# Substitutions at the interface of a minibinder with YfcE

The target was the phosphodiesterase YfcE from Escherichia coli.

Target sequence: MMKLMFASDIHGSLPATERVLELFAQSGAQWLVILGDVLNHGPRNALPEGYAPAKVAERLNEVAHKVIAVRGNCDSEVDQMLLHFPITAPWQQVLLEKQRLFLTHGHLFGPENLPALNQNDVLVYGHTHLPVAEQRGEIFHFNPGSVSIPKGGNPASYGMLDNDVLSVIALNDQSIIAQVAINP

Starting binder sequence: GEKKPVKLSMETDEAWNKWMFAMYEKIKKEIGGKEIEAKKLMLDLLGNITEEELEEAEKVAKEVAPNITLTAEYLN

Co-folded model of the target and the binder:
């Protein structure tokens, strides 16, 4: 069984990054999936607590060999030059035994512009900073929220795939915000 | 000049990314082609800026995205 951790919309927060990496090390997850908007805060967001993008890059590079990432709307060529893992792909796909995870940031493909997906595939996205873990029609939708700039009154959060359950988990106390089983 | 905490913003992602790259290139040239250092300085500038740096940032924004304003809000 594949175990994955998901982090999204980091926006240069060093405290959020350090907490994610601590949890990643403790989780036994095989891969850290980063859904974009990693280093800069972007043109319309508030500055996150502990904004330190150069240090964020250094910390993430420590686990670069375990990172799978997609490009967010705020990720630039400048950001890529600091990161030792590719962040330029607009989407990626992870093939599980019974379905795929379609990884995208959410600004190109997303809930309002779906790619061609099979029944039980999982759309994995960020961008909105809003937790989602549910089935919508034939497709599962999963958004781990933002580790640093949560919206909609939600706490900062990350995601896990473990034993075929997708969960959005509060960063500060590890309570479950949302979850869905993908192979009922 | 003195660096002050700031929030910089622009209306579109396209203008932001274009301005970011142009500022990086300008910083890189000013510090002798040191790519890694220029990238760090560019990203750090987004949170702390001098008056001189802000004037230059605004100039670059007008050059690469003339119809989009770079807005600065100083944080106390």
């Amino acid at each position: 069984m594949m175990k994955l951790m998901f982090a999204s919309d980091i926006h240069g927060s060093l405290p959020a990054t350090e907490r994610v990496l601590e949890l990643f090390a403790q989780s036994g997850a095989q891969w850290l999936v980063i859904l974009g908007d990693v280093l800069n805060h972007g043109p319309r967001n508030a500055l996150p607590e502990g904004y330190a993008p150069a240090k964020v890059a250094e910390r993430l590079n420590e686990v670069a060999h375990k990172v799978i990432a997609v490009r967010g709307n705020c990720d630039s060529e400048v950001d890529q030059m600091l990161l030792h893992f590719p962040i330029t792909a607009p989407w990626q796909q992870v093939l599980l035994e019974k379905q795929r995870l379609f990884l995208t940031h959410g600004h190109l493909f997303g809930p309002e512009n779906l790619p061609a997906l099979n029944q039980n595939d999982v759309l994995v996205y960020g961008h909105t900073h809003l937790p989602v873990a549910e089935q919508r029609g034939e497709i599962f939708h999963f958004n781990p929220g933002s580790v640093s700039i949560p919206k909609g009154g939600n706490p900062a959060s990350y995601g896990m795939l473990d034993n075929d359950v997708l969960s959005v988990i509060a960063l500060n106390d590890q309570s479950i915000i949302a979850q869905v089983a993908i192979n009922p | 000049g003195e660096k002050k905490p700031v929030k910089l913003s622009m209306e579109t992602d396209e203008a932001w990314n274009k301005w970011m790259f142009a500022m990086y290139e300008k910083i890189k040239k000013e510090i002798g082609g040191k790519e890694i250092e220029a990238k760090k300085l560019m990203l750090d500038l987004l949170g702390n800026i001098t008056e001189e740096e802000l004037e230059e940032a605004e100039k670059v924004a007008k050059e690469v995205a003339p119809n989009i304003t770079l807005t600065a809000e100083y944080l106390n």

All structures and outcomes here came from computed predictions of the interface, not from binding measurements.

## The helical face and the adjoining strand

The binder substitutions M20→N/I36→R were predicted to leave binding essentially unchanged. In helix 1, M20 had rested against target N40, whereas asparagine only grazed target S76 and V78. In helix 2, R36 formed a salt bridge with target E58, but elsewhere binder D13 lost its hydrogen bond to target N73. Gains and losses may have cancelled, and the starting design remained the reference, the best design so far.

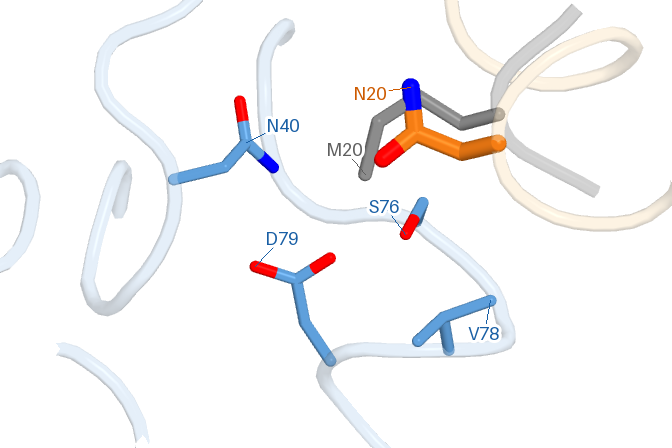
M20→N near target N40, S76, V78 and D79, with the old side chain in gray, the new one in orange and target residues in blue. Throughout, dashed lines are the polar contacts of just the one model drawn; only those that persist from model to model count as bonds in the text.

M20→W/G47→F was predicted to weaken binding. Both aromatic rings found partners, W20 on target V78 and F47 on target Y51. However, the binder loop lost the backbone hydrogen bonds from M10 to target P43 and from E11 to target R44, which may have outweighed the added packing.

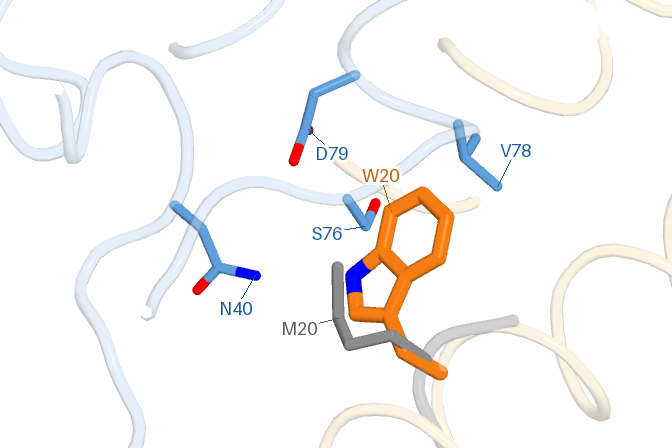
M20→W with target N40, S76, V78 and D79.

Weaker binding was also predicted for S9→V/D44→I. Binder S9, on the strand, had only brushed target P43, and binder D44 had been similarly peripheral to target P53 and A54. The variant could not be placed reliably on the target, a result these faint contacts did not explain.

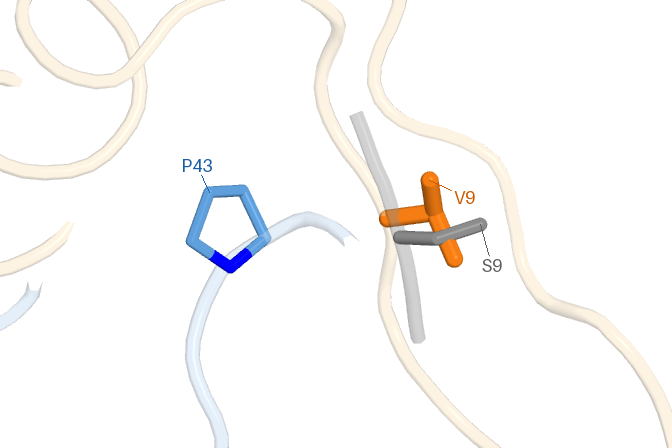
S9→V beside target P43.

F21→K/K39→A/M42→I/E52→K was predicted to strengthen binding greatly. Binder F21 had lain against the acidic target E77, and lysine replaced that contact with a salt bridge. A39 still packed against target M81 and L82, without bringing a charge to this nonpolar patch. I42 lightly touched target V78, and K52 had no consistent partner. Binder V6 and K7 gained hydrogen bonds to the target backbone, while binder K40 lost its salt bridge to target E58. Better chemical matching at positions 21 and 39 was a plausible cause, although neither was tested alone. All four substitutions entered the new reference.

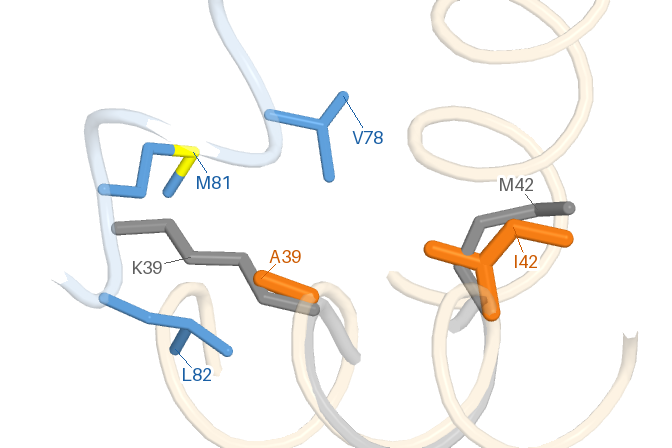
K39→A and M42→I with target V78, M81 and L82.

## Contacts with the target loop from N40 to Y51

W16→S/G47→L was predicted to weaken binding sharply. Binder W16 had hydrogen-bonded to target N40 and lain across H41, G42 and P43 of the same loop. Serine, far smaller than the indole, kept only the P43 contact. The new leucine reached target Y51 but apparently could not compensate.

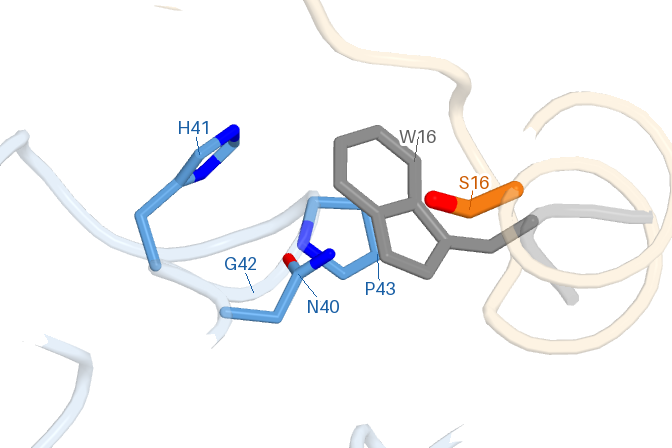
W16→S with target N40, H41, G42 and P43.

Predicted binding also fell steeply with K7→I/W16→Y/L43→M/G47→I. Tyrosine preserved much of the tryptophan's packing but not its hydrogen bond to target N40. I7 could not replace the lysine's hydrogen bond to the backbone of target R44, and M43 lacked the backbone hydrogen bond to target Y51. Although I47 settled against target Y51 and P53, the lost polar contacts may have mattered more.

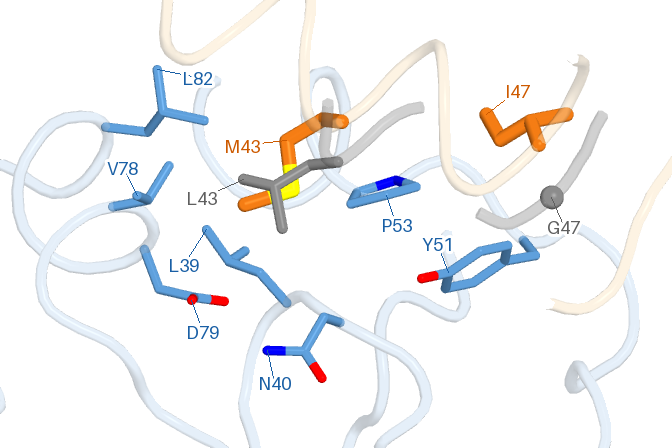
L43→M and G47→I among target L39, N40, Y51, P53, V78, D79 and L82.

## The binder loop, helix 1 and their neighbours

K7→Y/T12→L/N17→Y/G47→Y was predicted to weaken binding severely, and no dependable bound arrangement emerged. In the reference, binder K7 and N17 had hydrogen-bonded to the backbone of target R44 and N73, respectively. Losing those bonds or accommodating three bulky rings could have been responsible.

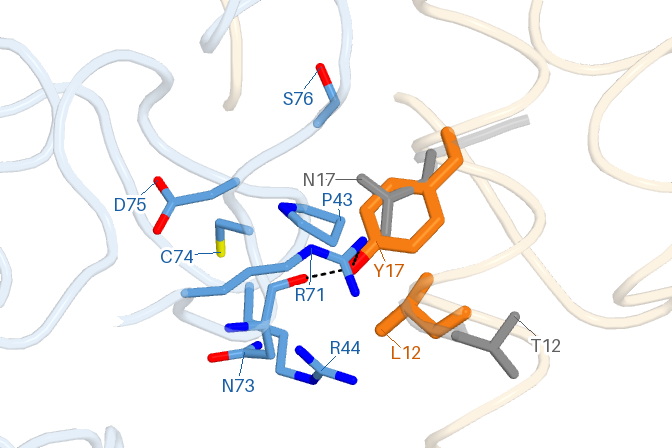
N17→Y and T12→L with target P43, R44, R71 and N73 to S76.

For M10→V/Y24→F, the prediction was much weaker binding, with the binder's position left uncertain. Binder M10 had shared a backbone hydrogen bond with target P43, and binder Y24 had covered target V78 and M81. A β-branched valine might have altered the loop, and phenylalanine removed a hydroxyl, but the contacts gave no clear reason for so large an effect.

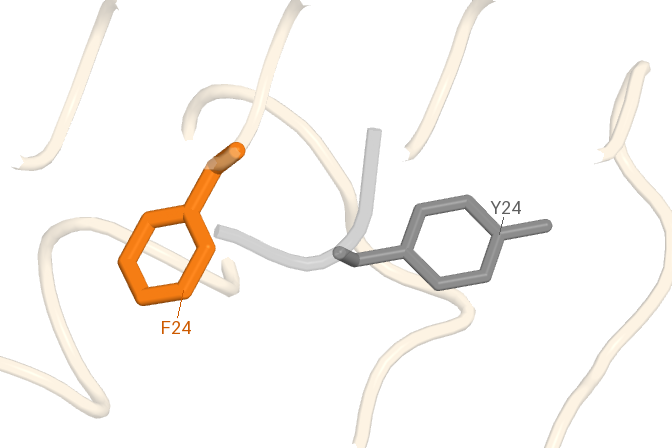
Y24→F, with the old binder laid onto the new pose and no target residue near enough to be drawn.

M10→E/T12→D/Y24→N/G47→I was likewise predicted to weaken binding greatly and yielded no trustworthy complex. Asparagine removed the ring that had met target V78 and M81. The new carboxylates also joined binder E11 and D13 in an acidic run, which may have disturbed the loop.

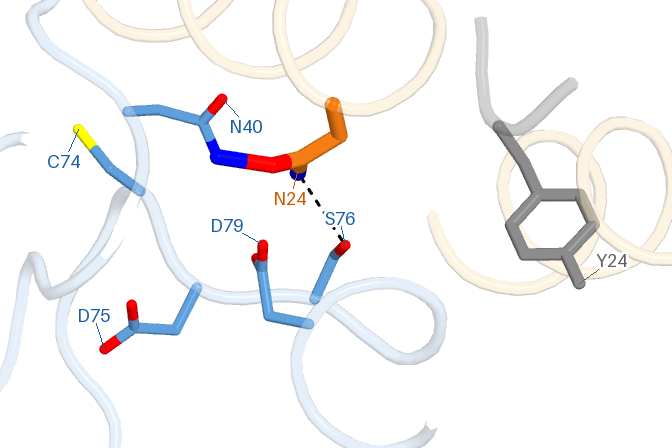
Y24→N, with the old binder laid onto the new pose, near target N40, C74, D75, S76 and D79.

A large loss in predicted binding followed K7→S/T12→M/Y24→L/L46→H. The variant replaced binder side chains at three contact sites: K7 along target R44 to A46, Y24 on target V78 and M81, and L46 on target H41 and Y51. Its placement was too uncertain to show which change mattered.

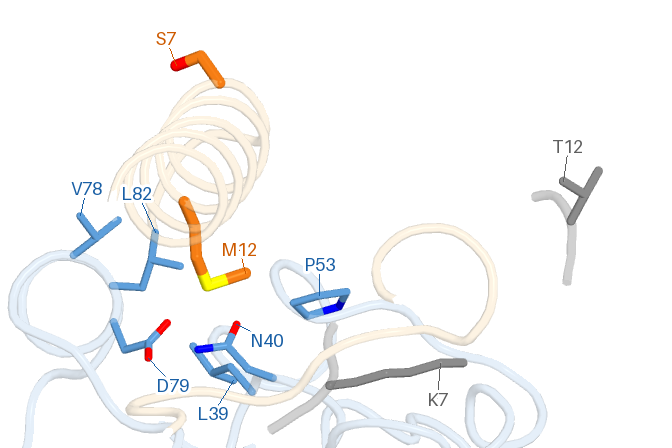
T12→M and K7→S, with the old binder laid onto the new pose, near target L39, N40, P53, V78, D79 and L82.

## The strand region and flanking helical sites

P5→V/K7→L/S9→F/E35→M was predicted to weaken binding substantially. L7 packed against target H41, A46 and L47, and F9 against target P43 and R44. However, the hydrogen bonds from binder V6, K7, N17 and D44 to the target backbone disappeared. M35 lost the glutamate's contact with target M81, and V5 had no stable partner. Added nonpolar surface seemed a poor exchange for those hydrogen bonds.

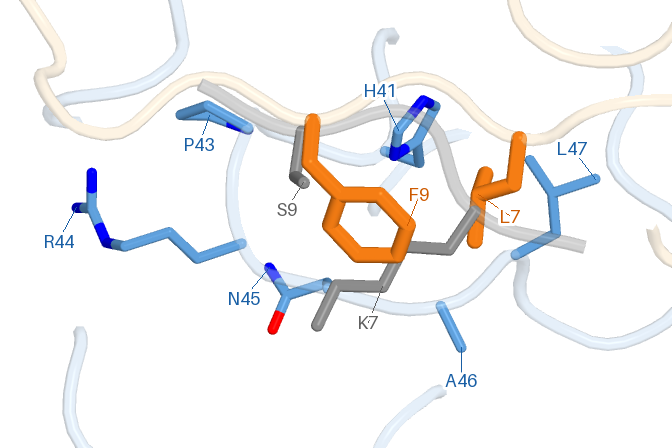
K7→L and S9→F along target H41 and P43 to L47.

S9→R/G47→F was predicted to strengthen binding slightly. Arginine, like serine, only skimmed target P43, whereas F47 laid a ring against target Y51 and P53, where glycine had offered almost nothing. The strand's contacts shifted: binder L8 and E11 gained backbone hydrogen bonds to target H41 and R44, while binder V6 and K7 lost their hydrogen bonds. The ring may have helped, but it had also appeared in the unfavorable M20→W variant, so any benefit was evidently modest or dependent on context. Both substitutions passed into the reference.

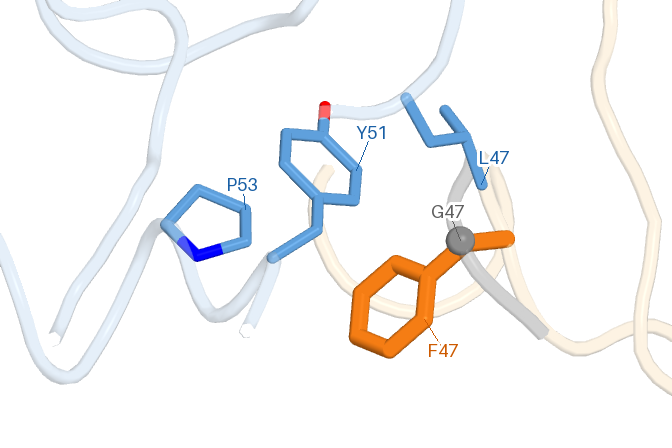
G47→F with target L47, Y51 and P53.

With K7→S/W16→T, binding was predicted to weaken drastically. T16 made no lasting contact with the target, and S7 gave up the packing on target A46 and L47. Backbone hydrogen bonds from binder L8, M10 and E11 also vanished, and binder R9 came close to the like charge of target R44. This was consistent with W16 anchoring the region, although K7 had changed too.

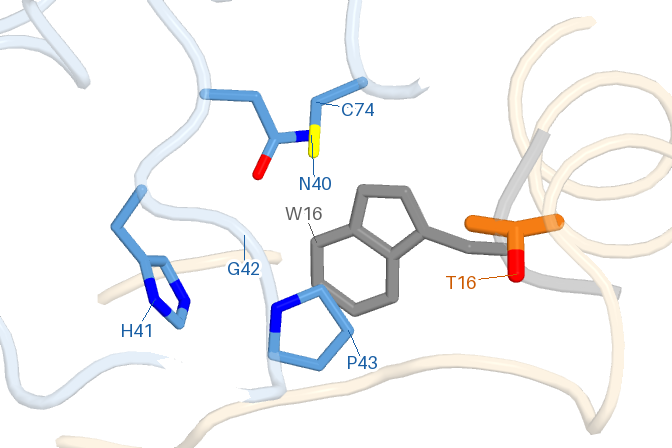
W16→T with target N40 to P43 and C74.

R9→S/E11→Q was predicted to strengthen binding and became the reference. The restored serine remained marginal to target P43, and Q11 kept the backbone hydrogen bond to target R44. The variant removed two charges, but the unchanged contacts did not account for the gain.

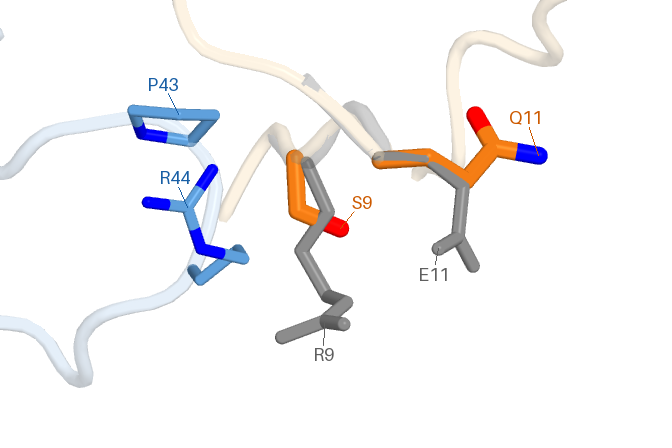
E11→Q and R9→S beside target P43 and R44.

## The complete interface

The best design overall carried E11→Q/F21→K/K39→A/M42→I/G47→F/E52→K. Its interface was modelled with confidence, and its predicted binding was far stronger than that of the starting design.

Final binder sequence: GEKKPVKLSMQTDEAWNKWMKAMYEKIKKEIGGKEIEAAKLILDLLFNITEKELEEAEKVAKEVAPNITLTAEYLN

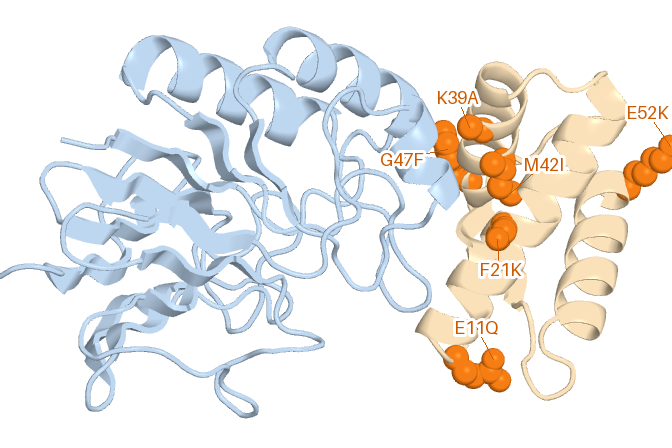
The whole final complex, with the target in pale blue, the binder in pale orange and side chains that differ from the start as orange spheres.

Along the target loop from N40 to L47, the predictions favored tryptophan at binder position 16, supplying both a broad ring and a hydrogen bond. It was accompanied by lysine at position 7 and backbone hydrogen bonds from positions 8, 10 and 11. Nearby, the acidic binder D13 paired with target R44, and the polar binder N17 bonded to the backbone of target N73.

Against the target helix, the favored design offered a positive charge at binder position 21 for target E77, and the largely nonpolar M20, Y24 and small A39 for target V78, M81 and L82. Binder L43 and L46 extended the hydrophobic face, with F47 a tentative addition over target Y51 and P53.

The predictions argued against trading hydrogen bonds to the target loop for hydrophobic bulk, and against replacing binder K7, M10, W16 or Y24. Every variant that altered one of these four was predicted to bind far more weakly, though each also carried other substitutions.